Mutating a minibinder against a sigma-70 family protein

The target is a sigma-70 family RNA polymerase sigma factor from Eubacteriales, or possibly one domain of it: MIELDIKNDYIAKARIYVEEEGNKVKRLDALKIDLDILKQDLEGRRARELTGNSTSRNIKGIDDLILSREYEIEVLENEIQDLENDKKRFENILNRLEDGPKAVIETRYIYNKRYNRIDTYEQIAEKLNMSEASVKRYDRWGLKEIAYIKYGMMAVKK

The starting binder has 65 residues: SDEELAEIQAAVDDLSDRLENAFFGLRTYFEENGLDNPETQALLAEIFQAIPAFLARIDEAIEAQ

The predicted pose of the binder on its target:
Amino acid sequence: MIELDIKNDYIAKARIYVEEEGNKVKRLDALKIDLDILKQDLEGRRARELTGNSTSRNIKGIDDLILSREYEIEVLENEIQDLENDKKRFENILNRLEDGPKAVIETRYIYNKRYNRIDTYEQIAEKLNMSEASVKRYDRWGLKEIAYIKYGMMAVKK
Amino acid sequence: SDEELAEIQAAVDDLSDRLENAFFGLRTYFEENGLDNPETQALLAEIFQAIPAFLARIDEAIEAQ
Repeated sequence: MIELDIKNDYIAKARIYVEEEGNKVKRLDALKIDLDILKQDLEGRRARELTGNSTSRNIKGIDDLILSREYEIEVLENEIQDLENDKKRFENILNRLEDGPKAVIETRYIYNKRYNRIDTYEQIAEKLNMSEASVKRYDRWGLKEIAYIKYGMMAVKK
Repeated sequence: SDEELAEIQAAVDDLSDRLENAFFGLRTYFEENGLDNPETQALLAEIFQAIPAFLARIDEAIEAQ
């Protein structure tokens, strides 16, 4: 197996990128839930407005709330679209990795489900049934491949 | 000598990996000890974003030999 000779600063840049993209995936999942809740709440308010009597039309606060929710939904939909695009680019990069490095990177930076947190080599080794030495090697190997994909020859030592 | 440069480079590669993992340990320590507030989060993010520049300076110093 031939390991790329990548500059350490570019390995660190790749690690920052992978953690940031992993956080975006977690945020995307959370925003989809928030969007569903807002849409259900808005549908319930519209249903009450349509079935309510004329006296409910004198409550200005309800109309303002509906408009506020519509704006929130639009903002969320736009952010979700942007995050979906980022996720697609990130997945395309990850799909170019070898299987071992891909599994370790995904487990360490994405599947932990917590913002700004990654698993230790020991935790990954337990989850994937491999040695800590293999996990460490696959982590660095995956980040080297990502660095090359993102930065090209700029990342390569001499 | 070429052997000395290779040994230094291997040590720097190991140092860089240890540095990044020490940073993750520091983040975990802050979270576990209730120090995970906006100010400490901003500081940790600043440190994390600075690691590539730090490693680039080390590589530059080695190449100047």

The site includes the target's helical stretch from N8 to E20, along with R108, N116 to I118, Y121, K136 and R140. The binder meets it with two helices. Every structure and binding outcome here is computed, not measured.

Is P52I predicted to improve binding? Yes, and the mutant becomes the running best. In the binder's second helix, proline lies against target D9, A12, K13 and I16, and isoleucine keeps all but I16. Binder D13 and E20 gain salt bridges to target R140, while D13 loses its links to N8 and K157. Isoleucine may help by restoring a backbone hydrogen bond within the helix while remaining nonpolar.

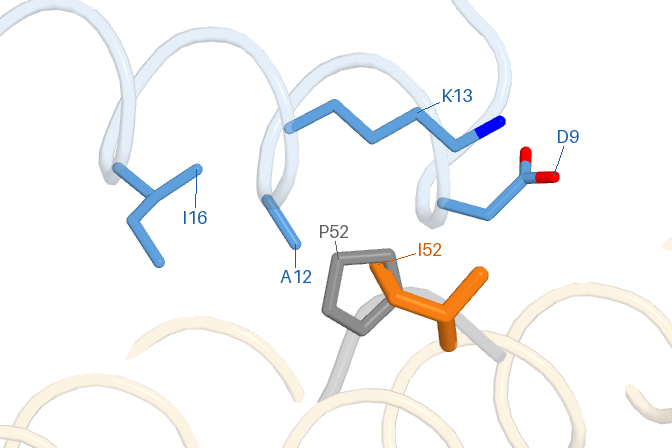
P52I beside target D9, A12, K13 and I16, with the old side chain gray, the new one orange and target residues blue. Each close-up shows one of several predicted models, with close polar atoms joined by dashes; some don't hold up in repeat predictions, and the text doesn't count them.

Is the Q9M, S16I mutant predicted to strengthen or weaken binding? To weaken it. In the first helix, Q9 only grazes target D5 and K157, and S16 grazes N8 and R140. The mutant has no reliable placement on the target. Greasy side chains may suit these polar surroundings poorly, but neither mutation can be singled out.

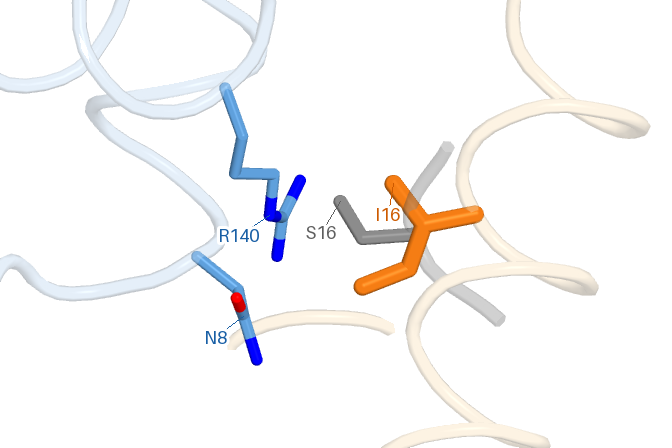
S16I with target N8 and R140.

In deciding what to keep, should we expect S16F with L55R to bind worse than the running best? Yes, far worse, and its position on the target is uncertain. Binder L55 rests on target N8 and D9. Arginine puts a long, charged chain there, while phenylalanine may crowd the space that serine occupied near N8 and R140.

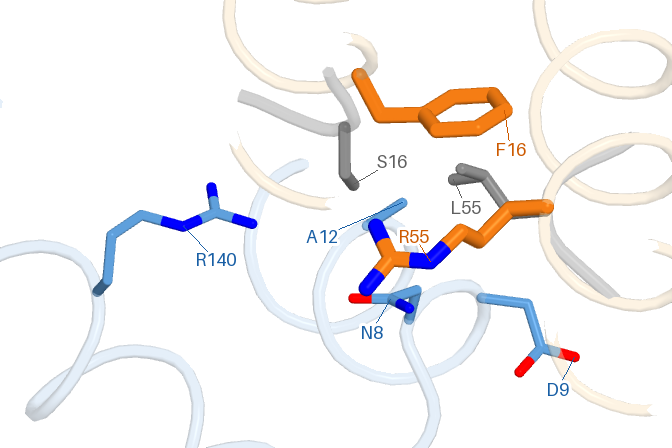
L55R and S16F laid onto the earlier pose, with target N8, D9, A12 and R140.

In which direction do E20Y and F24Y push predicted binding? Sharply downward, with no dependable pose. Binder E20 lies on target A12 and R15 and forms salt bridges with R15 and R140, which tyrosine cannot make. Binder F24 covers target R15, I16 and E19, where an added hydroxyl might be hard to accommodate.

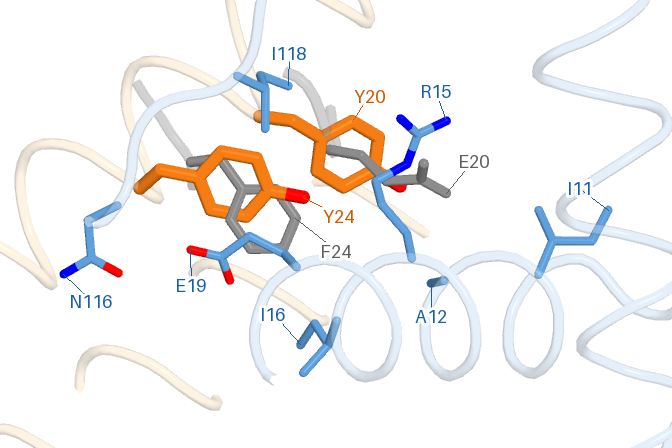
F24Y and E20Y with target R15, I16, E19 and nearby residues.

Is the binder expected to be worse after Q9E and E63R? Yes, and its docking becomes uncertain. Binder Q9 sits near target D5 and K157, and E63, late in the second helix, touches target K158. The mutations could put acid near acid and base near base, so repulsion is a plausible cause.

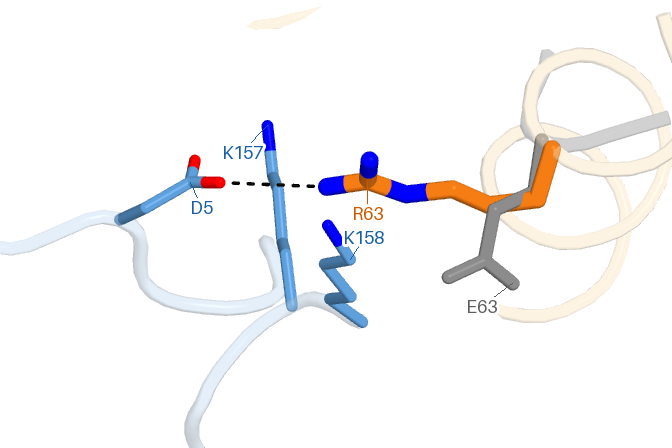
E63R with target D5, K157 and K158.

If the A10E, F48Y mutant were built, would it be expected to beat the running best? Most likely, and by a wide margin, so both mutations carry forward. In the second helix, Y48 keeps phenylalanine's packing on target A12 and I16 and adds a hydrogen bond to the A12 backbone. Position 10 makes no lasting contact before or after. Binder D13 regains target N8 and K157, while D17 loses salt bridges to R15 and R140. The new hydrogen bond may help, though its share is unknown.

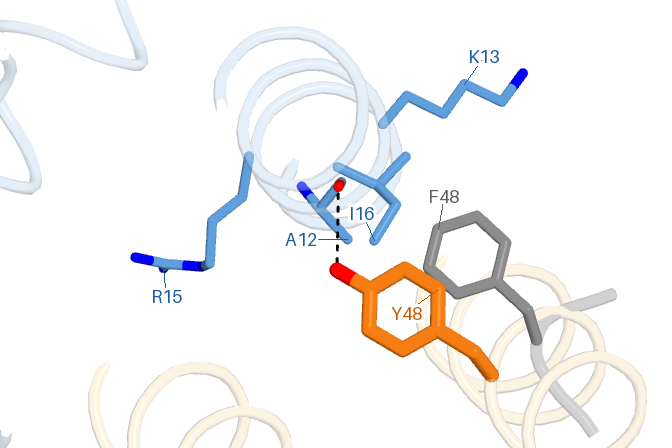
F48Y with target A12, K13, R15 and I16.

Do D17P and R27I improve predicted binding? No, they make it much worse, leaving no convincing complex. Binder D17 hydrogen-bonds to target Y121, and R27 pairs with target E19 and bonds to the N116 backbone. Neither new side chain can do this, and proline probably also disrupts the first helix.

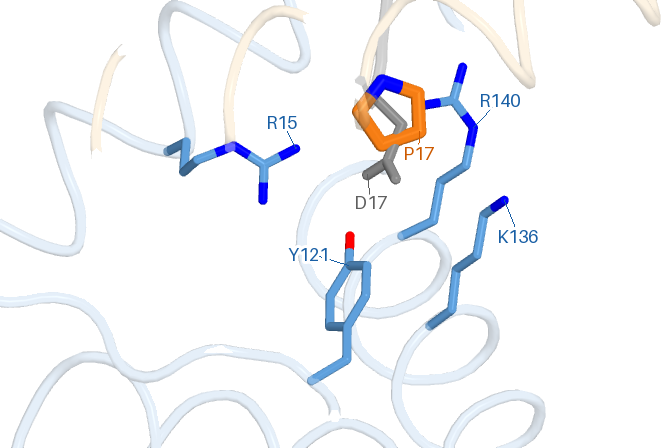
D17P laid onto the earlier pose, with target R15, Y121, K136 and R140.

Should S16A with D59H strengthen or weaken binding? It is predicted to weaken it greatly, with no settled pose. Binder S16 touches target N8, and D59 hydrogen-bonds to that residue's backbone. Removing the acid might relieve repulsion from target D9, but losing the serine hydroxyl or the aspartate's bond may cost more.

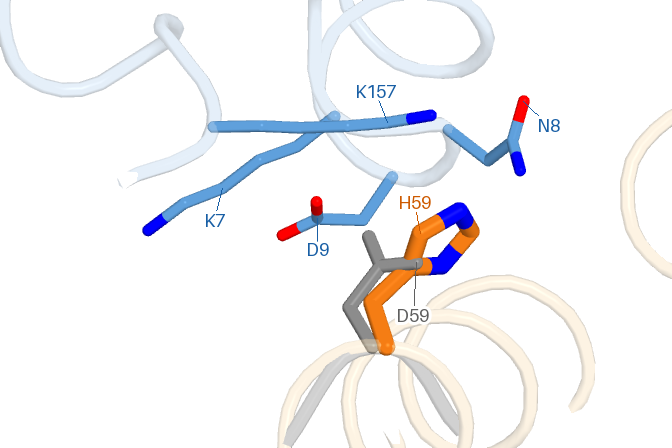
D59H laid onto the earlier pose, with target K7, N8, D9 and K157.

Should L55R alone be expected to bind worse than the running best? Yes, far worse, and the model cannot place it with confidence. Here the mutation is isolated. Although target D9 offers an opposite charge, leucine's compact packing on N8 and D9 appears more valuable than any salt bridge arginine might form.

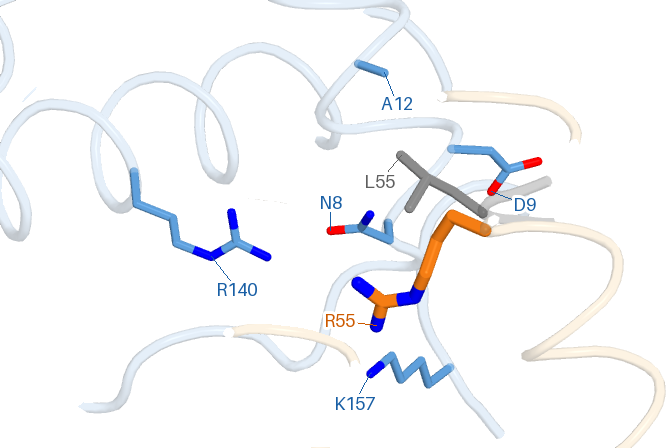
L55R with target N8, D9, A12, R140 and K157.

Which way do E31D and L55P move predicted binding? Steeply down, without a trustworthy pose. Binder E31 forms a salt bridge with target R117, which the shorter aspartate may struggle to reach. Proline at 55 removes the leucine that covers target N8 and D9 and may distort the second helix.

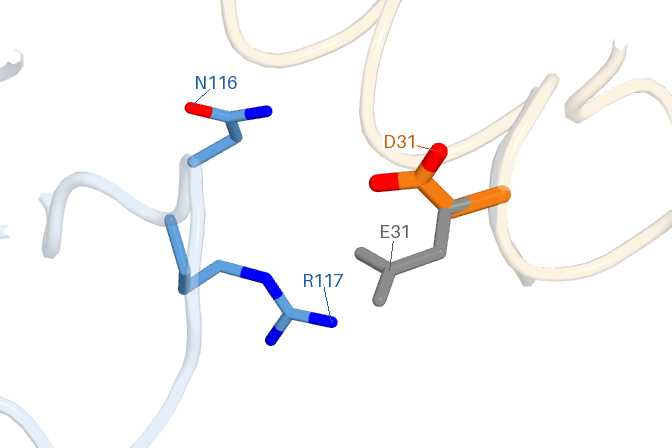
E31D laid onto the earlier pose, with target N116 and R117.

Is the binder predicted to be worse after E20V, T28G and Y48A? No, it is modelled to bind better and becomes the running best. V20 gives up glutamate's salt bridge to target R15 and packs on R15 and I16. Position 28 goes from resting on target R117 to brushing N116, and A48 loses tyrosine's contacts, which are evidently dispensable in this combination. The binder shifts, so that its Q9 bonds to target N8 and its E10 pairs with K136 and R140, while D13 lets go of N8 and K157. The smaller side chains may together permit this new seating.

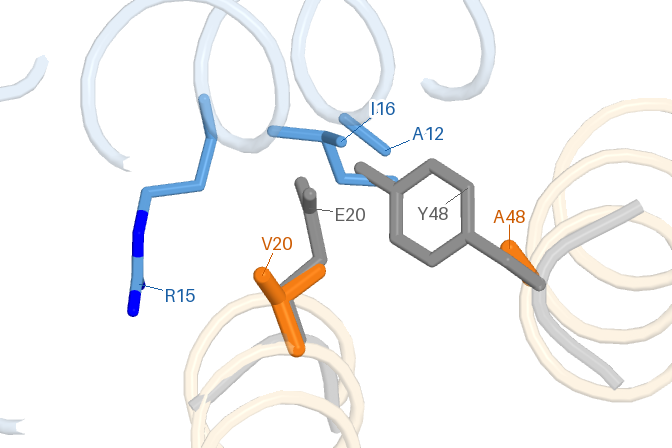
E20V and Y48A, with the old binder laid onto the new pose, beside target A12, R15 and I16.

Would an A22E, L55F mutant be expected to outdo the running best? Probably, yes, and both mutations are kept. Position 22 has no stable target contact with either side chain. F55 lies on target N8 and D9 as leucine did, perhaps covering them more fully. Binder S16 gains a hydrogen bond to target R15, while N21 loses one. The ring is the likelier contributor, but it is not tested alone.

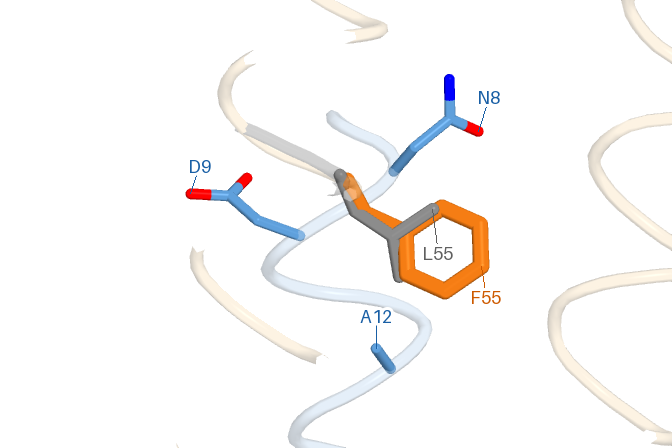
L55F with target N8, D9 and A12.

Do D14Y, V20R and G25Q improve modelled binding? No, it becomes far worse, and no clear pose emerges. Tyrosine cannot keep binder D14's salt bridges to target K136 and R140. Arginine at 20 brings positive charge toward target R15, and glutamine at 25 adds bulk near target N116 and R117. Any of these could be responsible.

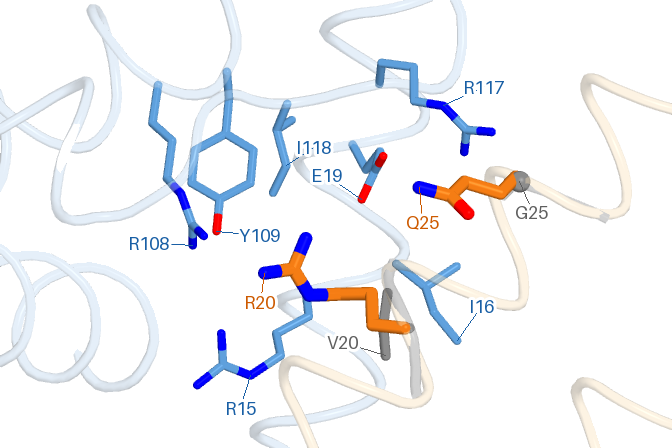
V20R and G25Q laid onto the earlier pose, with target R15, I16, R117 and nearby residues.

Are N21K and F55Y predicted to strengthen or weaken binding? To weaken it. Binder K21 still touches target I118, as asparagine did, but places a positive charge near target R108. Y55 keeps the packing on target N8 and D9, and binder S16 stops packing on R15. Repulsion is the more visible explanation, although the added hydroxyl could also matter.

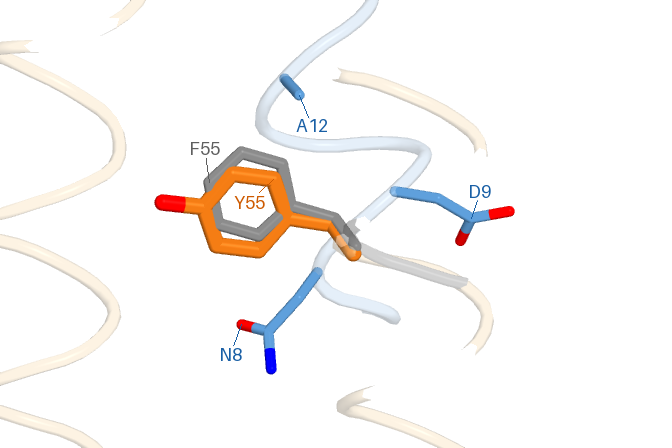
F55Y with target N8, D9 and A12.

Should we expect the D17E, N21E, E22A mutant to bind worse than the running best? No, about the same, and the running best stays. Binder E17 keeps aspartate's links to target R108 and Y121, losing R15 but also escaping the like charge of D139. E21 still touches target I118 but sits near acidic E19, and position 22 remains out of contact. Binder D14 loses target K136. Gains and losses may cancel.

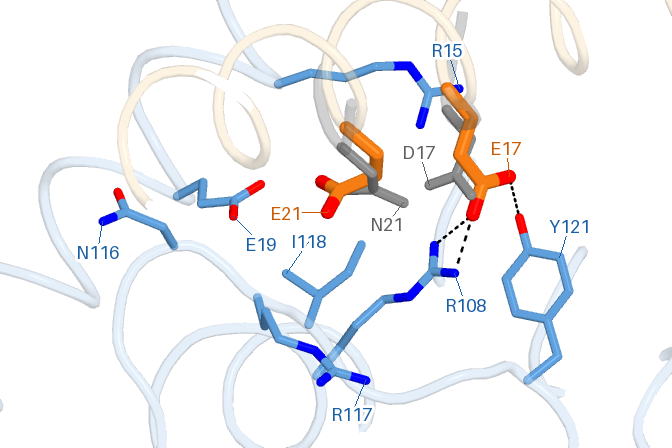
D17E and N21E with target R15, E19, R108, I118, Y121 and nearby residues.

Where do Q9M and F55S send predicted binding? Far downward. Methionine loses glutamine's hydrogen bond to target N8. Serine still touches target N8 and D9, but offers much less surface than the ring. Binder D59 gains a salt bridge to target K157, while E10 loses R140 and V12 loses N8. Both mutations plausibly loosen the hold around N8.

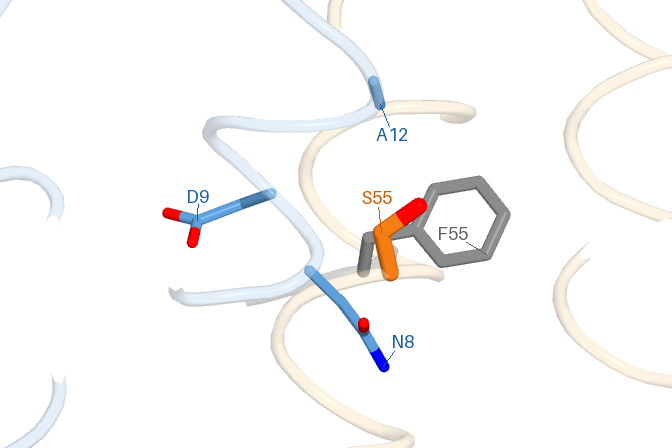
F55S with target N8, D9 and A12.

The best design overall is the one reached with A22E and L55F, which also carries A10E, E20V, T28G, F48A and P52I. It has a confidently modelled interface and is predicted to bind far better than the start: SDEELAEIQEAVDDLSDRLVNEFFGLRGYFEENGLDNPETQALLAEIAQAIIAFFARIDEAIEAQ

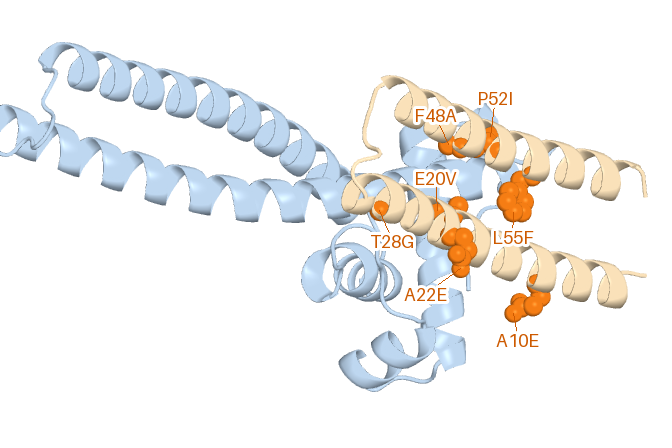
The final complex, with the target pale blue, the binder pale orange and side chains that differ from the start as orange spheres.

The predictions favor a binder whose first helix presents acids to the target's basic residues, with E10, D13 and D14 facing the K136 and R140 patch, and an acid at 17 reaching R108 and Y121. They favor nonpolar side chains at binder 20, 24 and 52 around target I16, and leucine or, apparently better, phenylalanine at 55 over target N8 and D9. Binder Q9 and D59 hydrogen-bond to target N8, S16 to R15, and R27 and E31 to N116. In the final pose, binder 28 and 48 can be small.

The predictions argue most directly against arginine at binder 55. With less certainty, because those mutations came in groups, they also disfavor serine there, proline at 17 or 55, bulk at 16, methionine at 9, and positive charge at 20 or 21 near the target's arginines.